# Minibinder design against a RelE/ParE family toxin

The target was a type II toxin-antitoxin system RelE/ParE family toxin from an unclassified Azospirillum.

Target sequence: MKVRWADKALTEAYRIFAYILPDNPTAARAVYDAAFVTANTLVRFPYRYRDRGGGYRRVPVAHYDYCILYGVRQAVDGPYVSIESVRHAARRPQPR

Starting binder sequence: NEEEKKKKELLKKAKEQAKKFKEKGKKPTKEDLEEAKDLLIKLAEIDPKNASKELKEIRKEVLNQ

Computed backbone of the complex, before any changes:
């Protein structure tokens, strides 16, 4: 199974890096790298995280306050993980 | 001196790359983004204390709509 990054998600990862870099260069590099490592782990258990609607799922970027939004898409050669967005993790879900 | 000139060259290049990402009708490739990231890392490593100010200027360009 392959991982494909949407252009938007790549740009968001870079913007997060640039956001952190002036204040904490070590963290900026670590978060950026961790996002790619986390995305690559999805090929083993792509359905581990619940479907939040429309086929989108969320995985936390380990040790950081960021998450990846992804889905499992179908291509001619089989399913793949599509990385759709990288975002600052919202606070814990609040009761409504 | 030689190091000061090198810092100024890297800063100028980083600002130019940030402006290119805002160009109409052009999307940066993954390679473009990796090159930009590596350049910013070099700036942060050369002069960590003074680079923070200039890196904040570049951050404004990158995050600006």
């Amino acid at each position: 199974m392959k991982v494909r990054w949407a252009d938007k998600a790549l740009t968001e990862a870079y913007r997060i890096f640039a956001y952190i870099l002036p204040d904490n260069p070590t963290a900026a590099r670590a978060v950026y790298d961790a996002a790619f490592v986390t995305a690559n782990t999805l090929v083993r258990f792509p359905y581990r995280y619940r479907d939040r609607g429309g086929g989108y799922r969320r995985v936390p970027v380990a040790h950081y306050d960021y998450c990846i939004l992804y889905g499992v898409r179908q291509a001619v050669d089989g399913p793949y993980v599509s990385i759709e967005s990288v975002r600052h993790a919202a606070r814990r879900p609040q009761p409504r | 001196n030689e190091e000061e000139k090198k810092k100024k060259e890297l800063l100028k290049k980083a600002k130019e790359q940030a402006k290119k990402f805002k160009e109409k009708g052009k999307k940066p490739t993954k390679e473009d983004l990796e090159e930009a990231k590596d350049l910013l890392i070099k700036l942060a490593e050369i002069d960590p204390k003074n680079a923070s100010k200039e890196l904040k200027e570049i951050r404004k360009e990158v995050l600006n709509q």

All structures and outcomes below were predicted by models, and none was measured in an experiment.

## 1. K37->F

K37, in the binder's second helix, lay against the target's Y14, F17 and Y32. With phenylalanine there, computed binding fell sharply, and the starting design remained the current lead. The variant could not be placed reliably on the target. A rigid ring may have been unable to follow the flexible lysine's path among these aromatic residues.

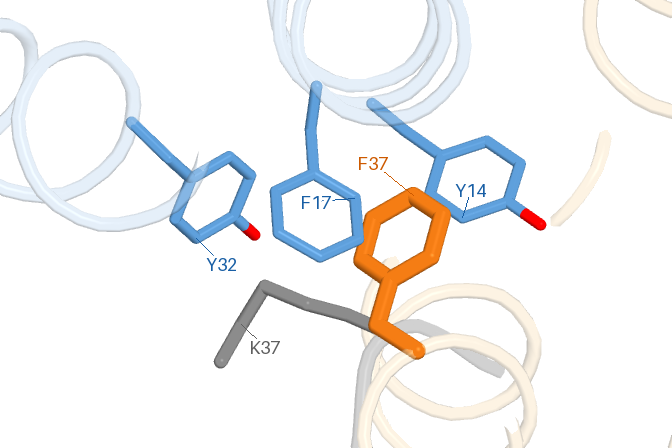
K37->F overlaid on the earlier pose, with the old side chain in gray, the new one in orange and target Y14, F17 and Y32 in blue. In every panel, a dashed line is a polar contact in that particular model; the description keeps to bonds found in a majority of the models.

## 2. E3->K

E3, near the start of the binder's first helix, had no consistent contact with the target. The variant was superior by the score and became the current lead. K3 made no lasting contact either, so the interface did not explain the benefit of this charge reversal.

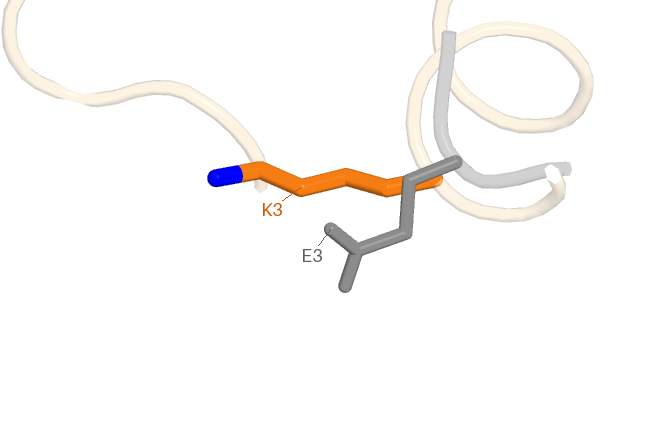
E3->K, with no target residue near enough to be drawn.

## 3. Q17->F

Binder Q17, also in the first helix, did not regularly touch the target. The variant proved far inferior to the current lead by the score. Its binding mode was uncertain, leaving no contacts from which to work out why the added ring was unfavorable here.

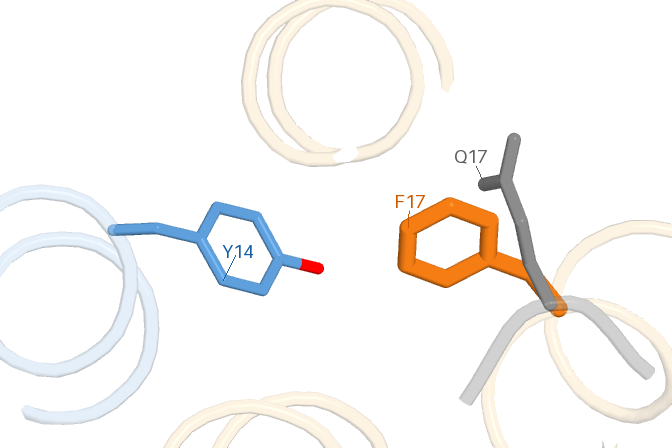
Q17->F overlaid on the earlier pose, beside target Y14.

## 4. L40->A

L40, in the binder's second helix, rested against a hydrophobic patch formed by target Y14, F17 and L21. Computed binding dropped steeply, and the mutation was rejected. No dependable complex emerged, perhaps because this version of the binder relied on leucine's bulk to cover the patch.

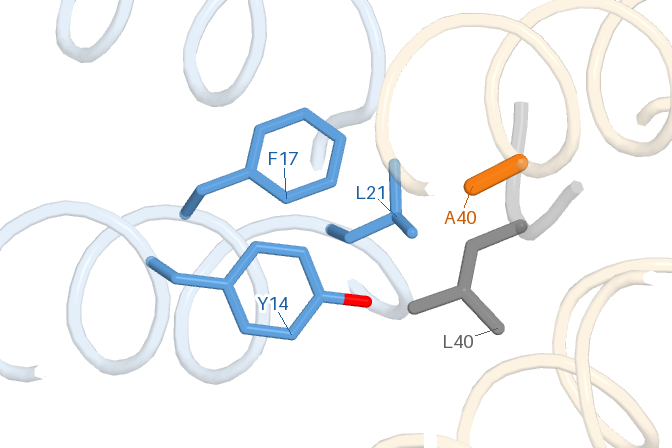
L40->A with target Y14, F17 and L21.

## 5. L40->K/R59->M

Binder L40 covered target Y14, F17 and L21. R59, in the third helix, touched target A18, Y19 and P22, hydrogen-bonded to the Y19 backbone and formed a salt bridge with D23.

By the score, the pair was far inferior to the current lead. The variant had no well-defined position on the target. Lysine would bring charge to a nonpolar patch, and methionine could not reproduce arginine's polar bonds, but the two effects could not be separated.

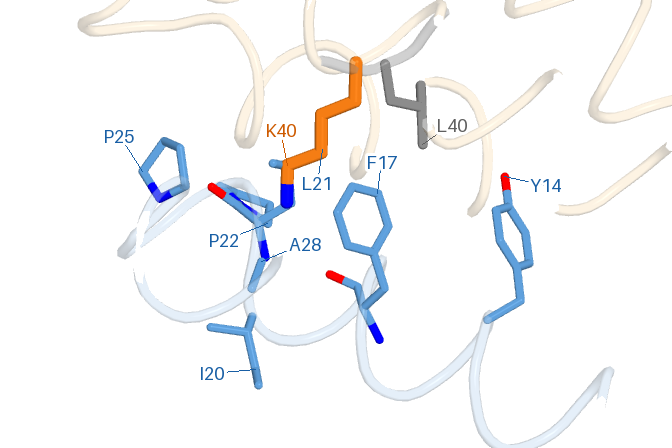
L40->K overlaid on the earlier pose, with target residues including Y14, F17 and L21.

## 6. F21->W/K27->H

F21, in the binder's first helix, touched target Y14, while K27, in the following loop, lay against target D7. Computed binding went down, so neither mutation was kept.

H27 still met D7, but W21 had no persistent target contact, and binder L63 lost touch with target Y19. The larger ring may have fitted poorly, although replacing lysine with a mostly neutral histidine beside an aspartate could also have contributed.

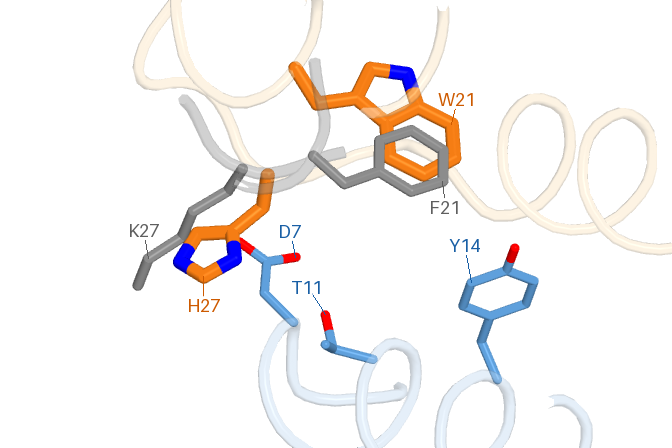
F21->W/K27->H with target D7, T11 and Y14.

## 7. E45->D

E45, in the binder's second helix, formed a salt bridge with target R29. Computed binding was essentially unchanged, and the current lead kept its glutamate. The shorter aspartate only grazed R29, suggesting that this salt bridge contributed little.

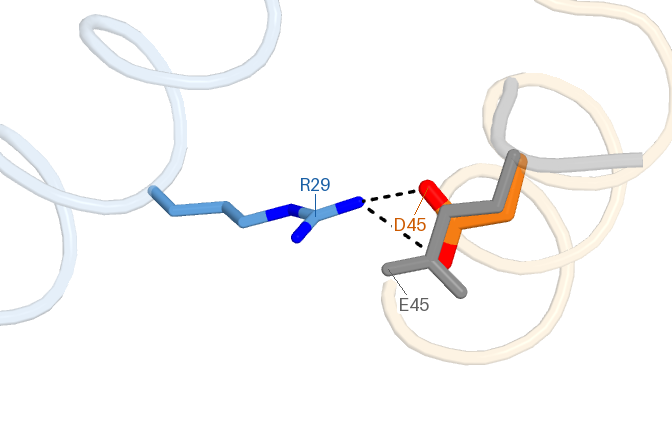
E45->D with target R29.

## 8. E34->D/K37->R

In the binder's second helix, E34 lay against target Y32 and hydrogen-bonded to it, while K37 touched target Y14, F17 and Y32. Computed binding went up, making this variant the current lead.

D34 kept the hydrogen bond without the packing. R37 gave up Y14, retained F17 and Y32, and gained a salt bridge with target D33. Elsewhere, binder K30, L40 and I41 lost contact with target L10, Y14 and R29, respectively. Arginine can both lie against rings and reach a carboxylate, which plausibly helped, but neither mutation was tested alone.

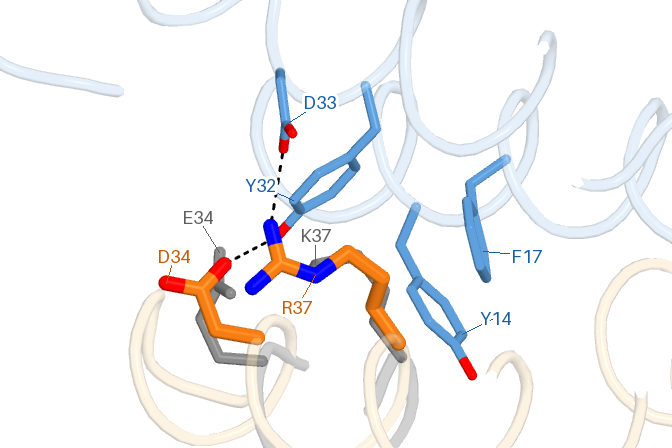
E34->D/K37->R with target Y14, F17, Y32 and D33.

## 9. Q17->F/P28->M

Binder Q17 still lacked a regular target contact, and P28, in the loop after the first helix, only brushed target L10. The variant was superior by the score, and both mutations entered the current lead.

The binder's new F17 settled against target Y14, while M28 remained marginal at L10. Binder F21 gained contacts with target T11 and R15, although binder R37 now lay near the like charge of target R29. Fuller coverage around Y14 may have explained the gain. Because Q17->F had fared badly in variant 3, its acceptance apparently depended on P28->M, on the intervening E34->D/K37->R, or on both.

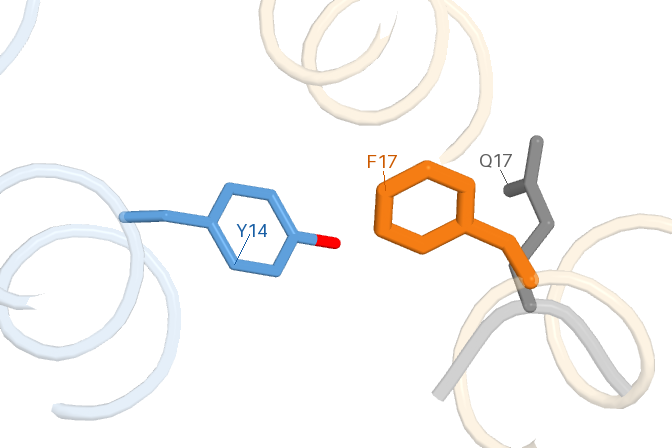
Q17->F with target Y14.

## 10. L40->A

By this stage, binder L40 touched target F17 and L21 but no longer Y14. Computed binding rose, and the alanine was carried forward in the current lead.

A40 kept both contacts, although binder L63 lost a backbone hydrogen bond to target R15. The contacts did not directly explain the gain. The contrast with variant 4 suggested that the four mutations adopted since then had made leucine's bulk unnecessary, perhaps partly because binder F17 now covered target Y14.

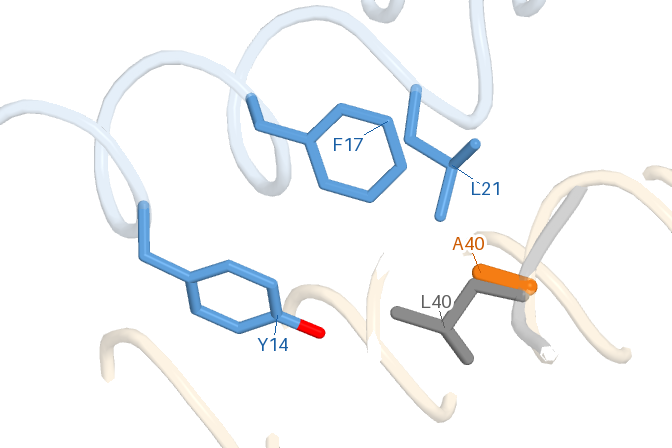
L40->A with target Y14, F17 and L21.

## 11. L33->I/I41->E

Binder L33 lay against target L10 and Y14, and I41, two turns along the second helix, against target F17, P25 and R29. This variant scored as far inferior and was discarded. No trustworthy bound structure was obtained. Isoleucine's branching near the backbone might have disturbed the fit, or glutamate might have been too polar for its surroundings; this pair alone could not distinguish the possibilities.

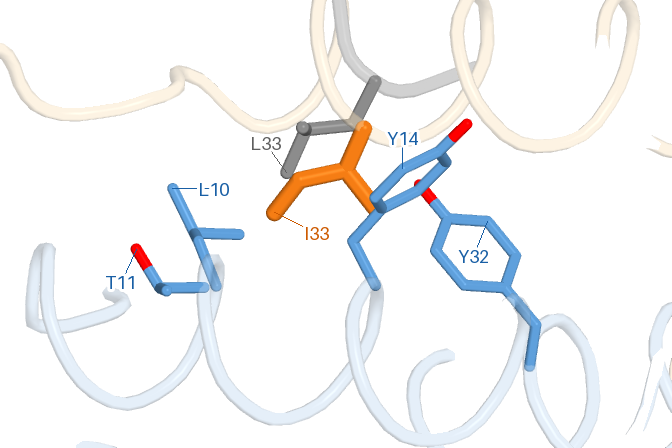
L33->I overlaid on the earlier pose, with target L10, T11, Y14 and Y32.

## 12. L55->H

L55, in the binder's third helix, made nonpolar contacts with target L21 and P22. Histidine sent computed binding far down, and the current lead stood. The modelled placement became unreliable, probably because a flat, polar ring was a poor match for those aliphatic side chains.

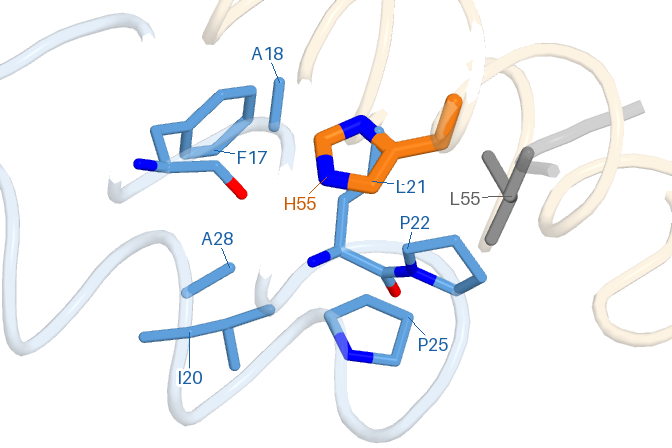
L55->H overlaid on the earlier pose, with target residues including A18, L21 and P22.

## 13. L63->K

Near the end of the binder's third helix, L63 leaned against target R15 and Y19. The lysine variant was much inferior by the score and was not retained. K63 held no lasting contact with the target. It likely sacrificed leucine's hydrophobic packing while bringing an unfavorable positive charge toward R15.

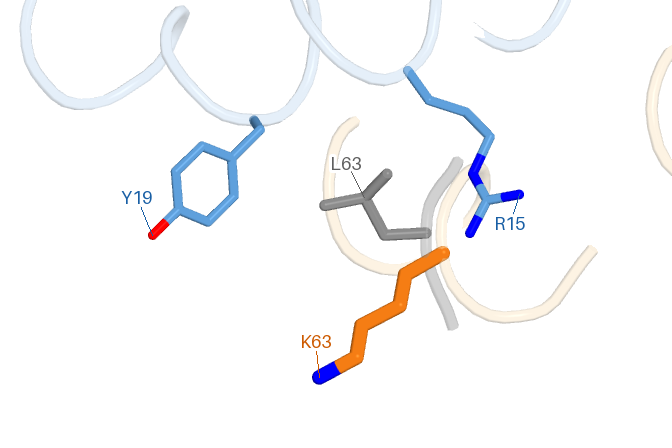
L63->K with target R15 and Y19.

## 14. I41->E

Binder I41, which touched target F17, P25 and R29, was now mutated alone. There was a large fall in computed binding, so isoleucine stayed.

E41 lay against R29 and formed a salt bridge with it, but lost F17 and P25. Binder D34 also gained a backbone hydrogen bond with target Y32. The new polar bonds apparently could not repay the lost hydrophobic packing. This mutation could therefore have accounted for the fall in variant 11, leaving the effect of L33->I unknown.

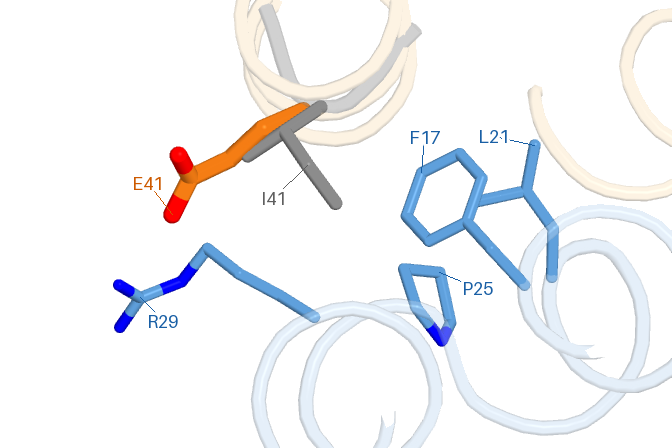
I41->E with target F17, L21, P25 and R29.

## 15. F21->N/L63->Y

Binder F21 covered target T11, Y14 and R15, and binder L63 touched target R15 and Y19. Against the current lead, the variant was far inferior by the score, and both mutations were dropped.

N21 no longer engaged the target, and Y63 met Y14 instead of R15 and Y19. Binder A40, I41 and V62 lost contact with target L21, P25 and Y14, respectively. Such scattered losses suggested that the binder had shifted, though the shift could not be assigned to either mutation.

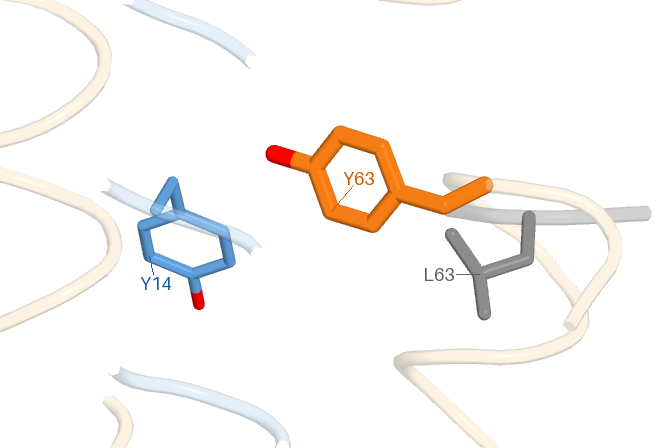
L63->Y with target Y14, showing the old binder overlaid on the new pose.

## 16. K30->V

K30, early in the binder's second helix, lay against target F36. Computed binding declined steeply, and the current lead was retained. V30 touched both F36 and target L10, so the contacts did not explain the decline. Valine's weaker preference for helices, or the loss of lysine's charge, may have mattered.

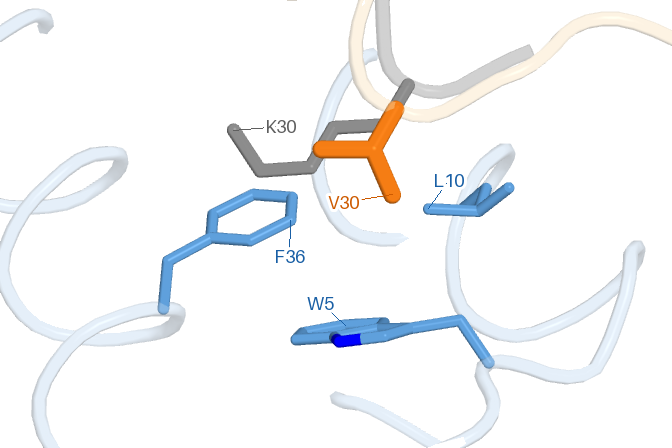
K30->V with target W5, L10 and F36.

## The final design

The best design was variant 10, carrying E3->K/Q17->F/P28->M/E34->D/K37->R/L40->A. It was far superior to the starting binder by the score, and its interface was predicted with confidence.

Final binder sequence: NEKEKKKKELLKKAKEFAKKFKEKGKKMTKEDLDEARDLAIKLAEIDPKNASKELKEIRKEVLNQ

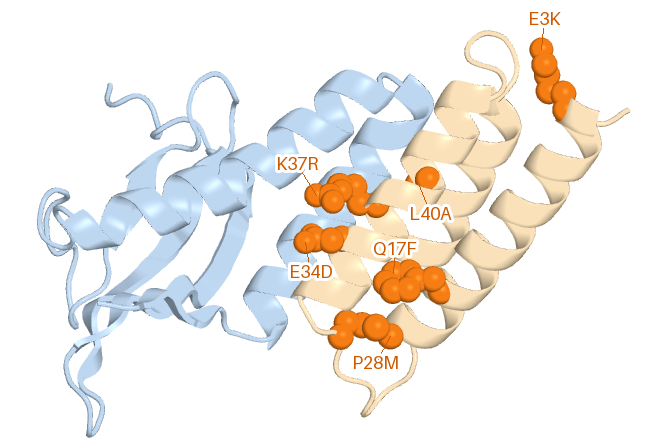
The final complex, with the target in pale blue, the binder in pale orange and the side chains that differ from the start as orange spheres.

## What the predictions favored

The predictions favored nonpolar coverage of the target's helical surface. Binder F17, F21, L33, A36 and V62 surrounded target Y14. Binder A40 and I41 covered target F17, L55 met target L21 and P22, and L63 lay against target R15 and Y19. Phenylalanine at binder position 17 and alanine at 40 were favored only alongside other mutations, having each fared badly in an earlier background.

The favored polar residues combined bonds with packing. Binder R37 lay against target F17 and Y32 while pairing with D33, next to a hydrogen bond from binder D34 to Y32. Binder R59 spanned target A18, Y19 and P22 and paired with D23, and binder K27 paired with target D7, although none of these binder residues was shown to be beneficial in isolation. The salt bridge from binder position 45 appeared dispensable.

The predictions disfavored trading hydrophobic side chains for polar or charged ones at binder positions 41, 55 and 63, even when a salt bridge resulted. They also disfavored phenylalanine at 37 and valine at 30, where the best design kept long, flexible, positively charged side chains.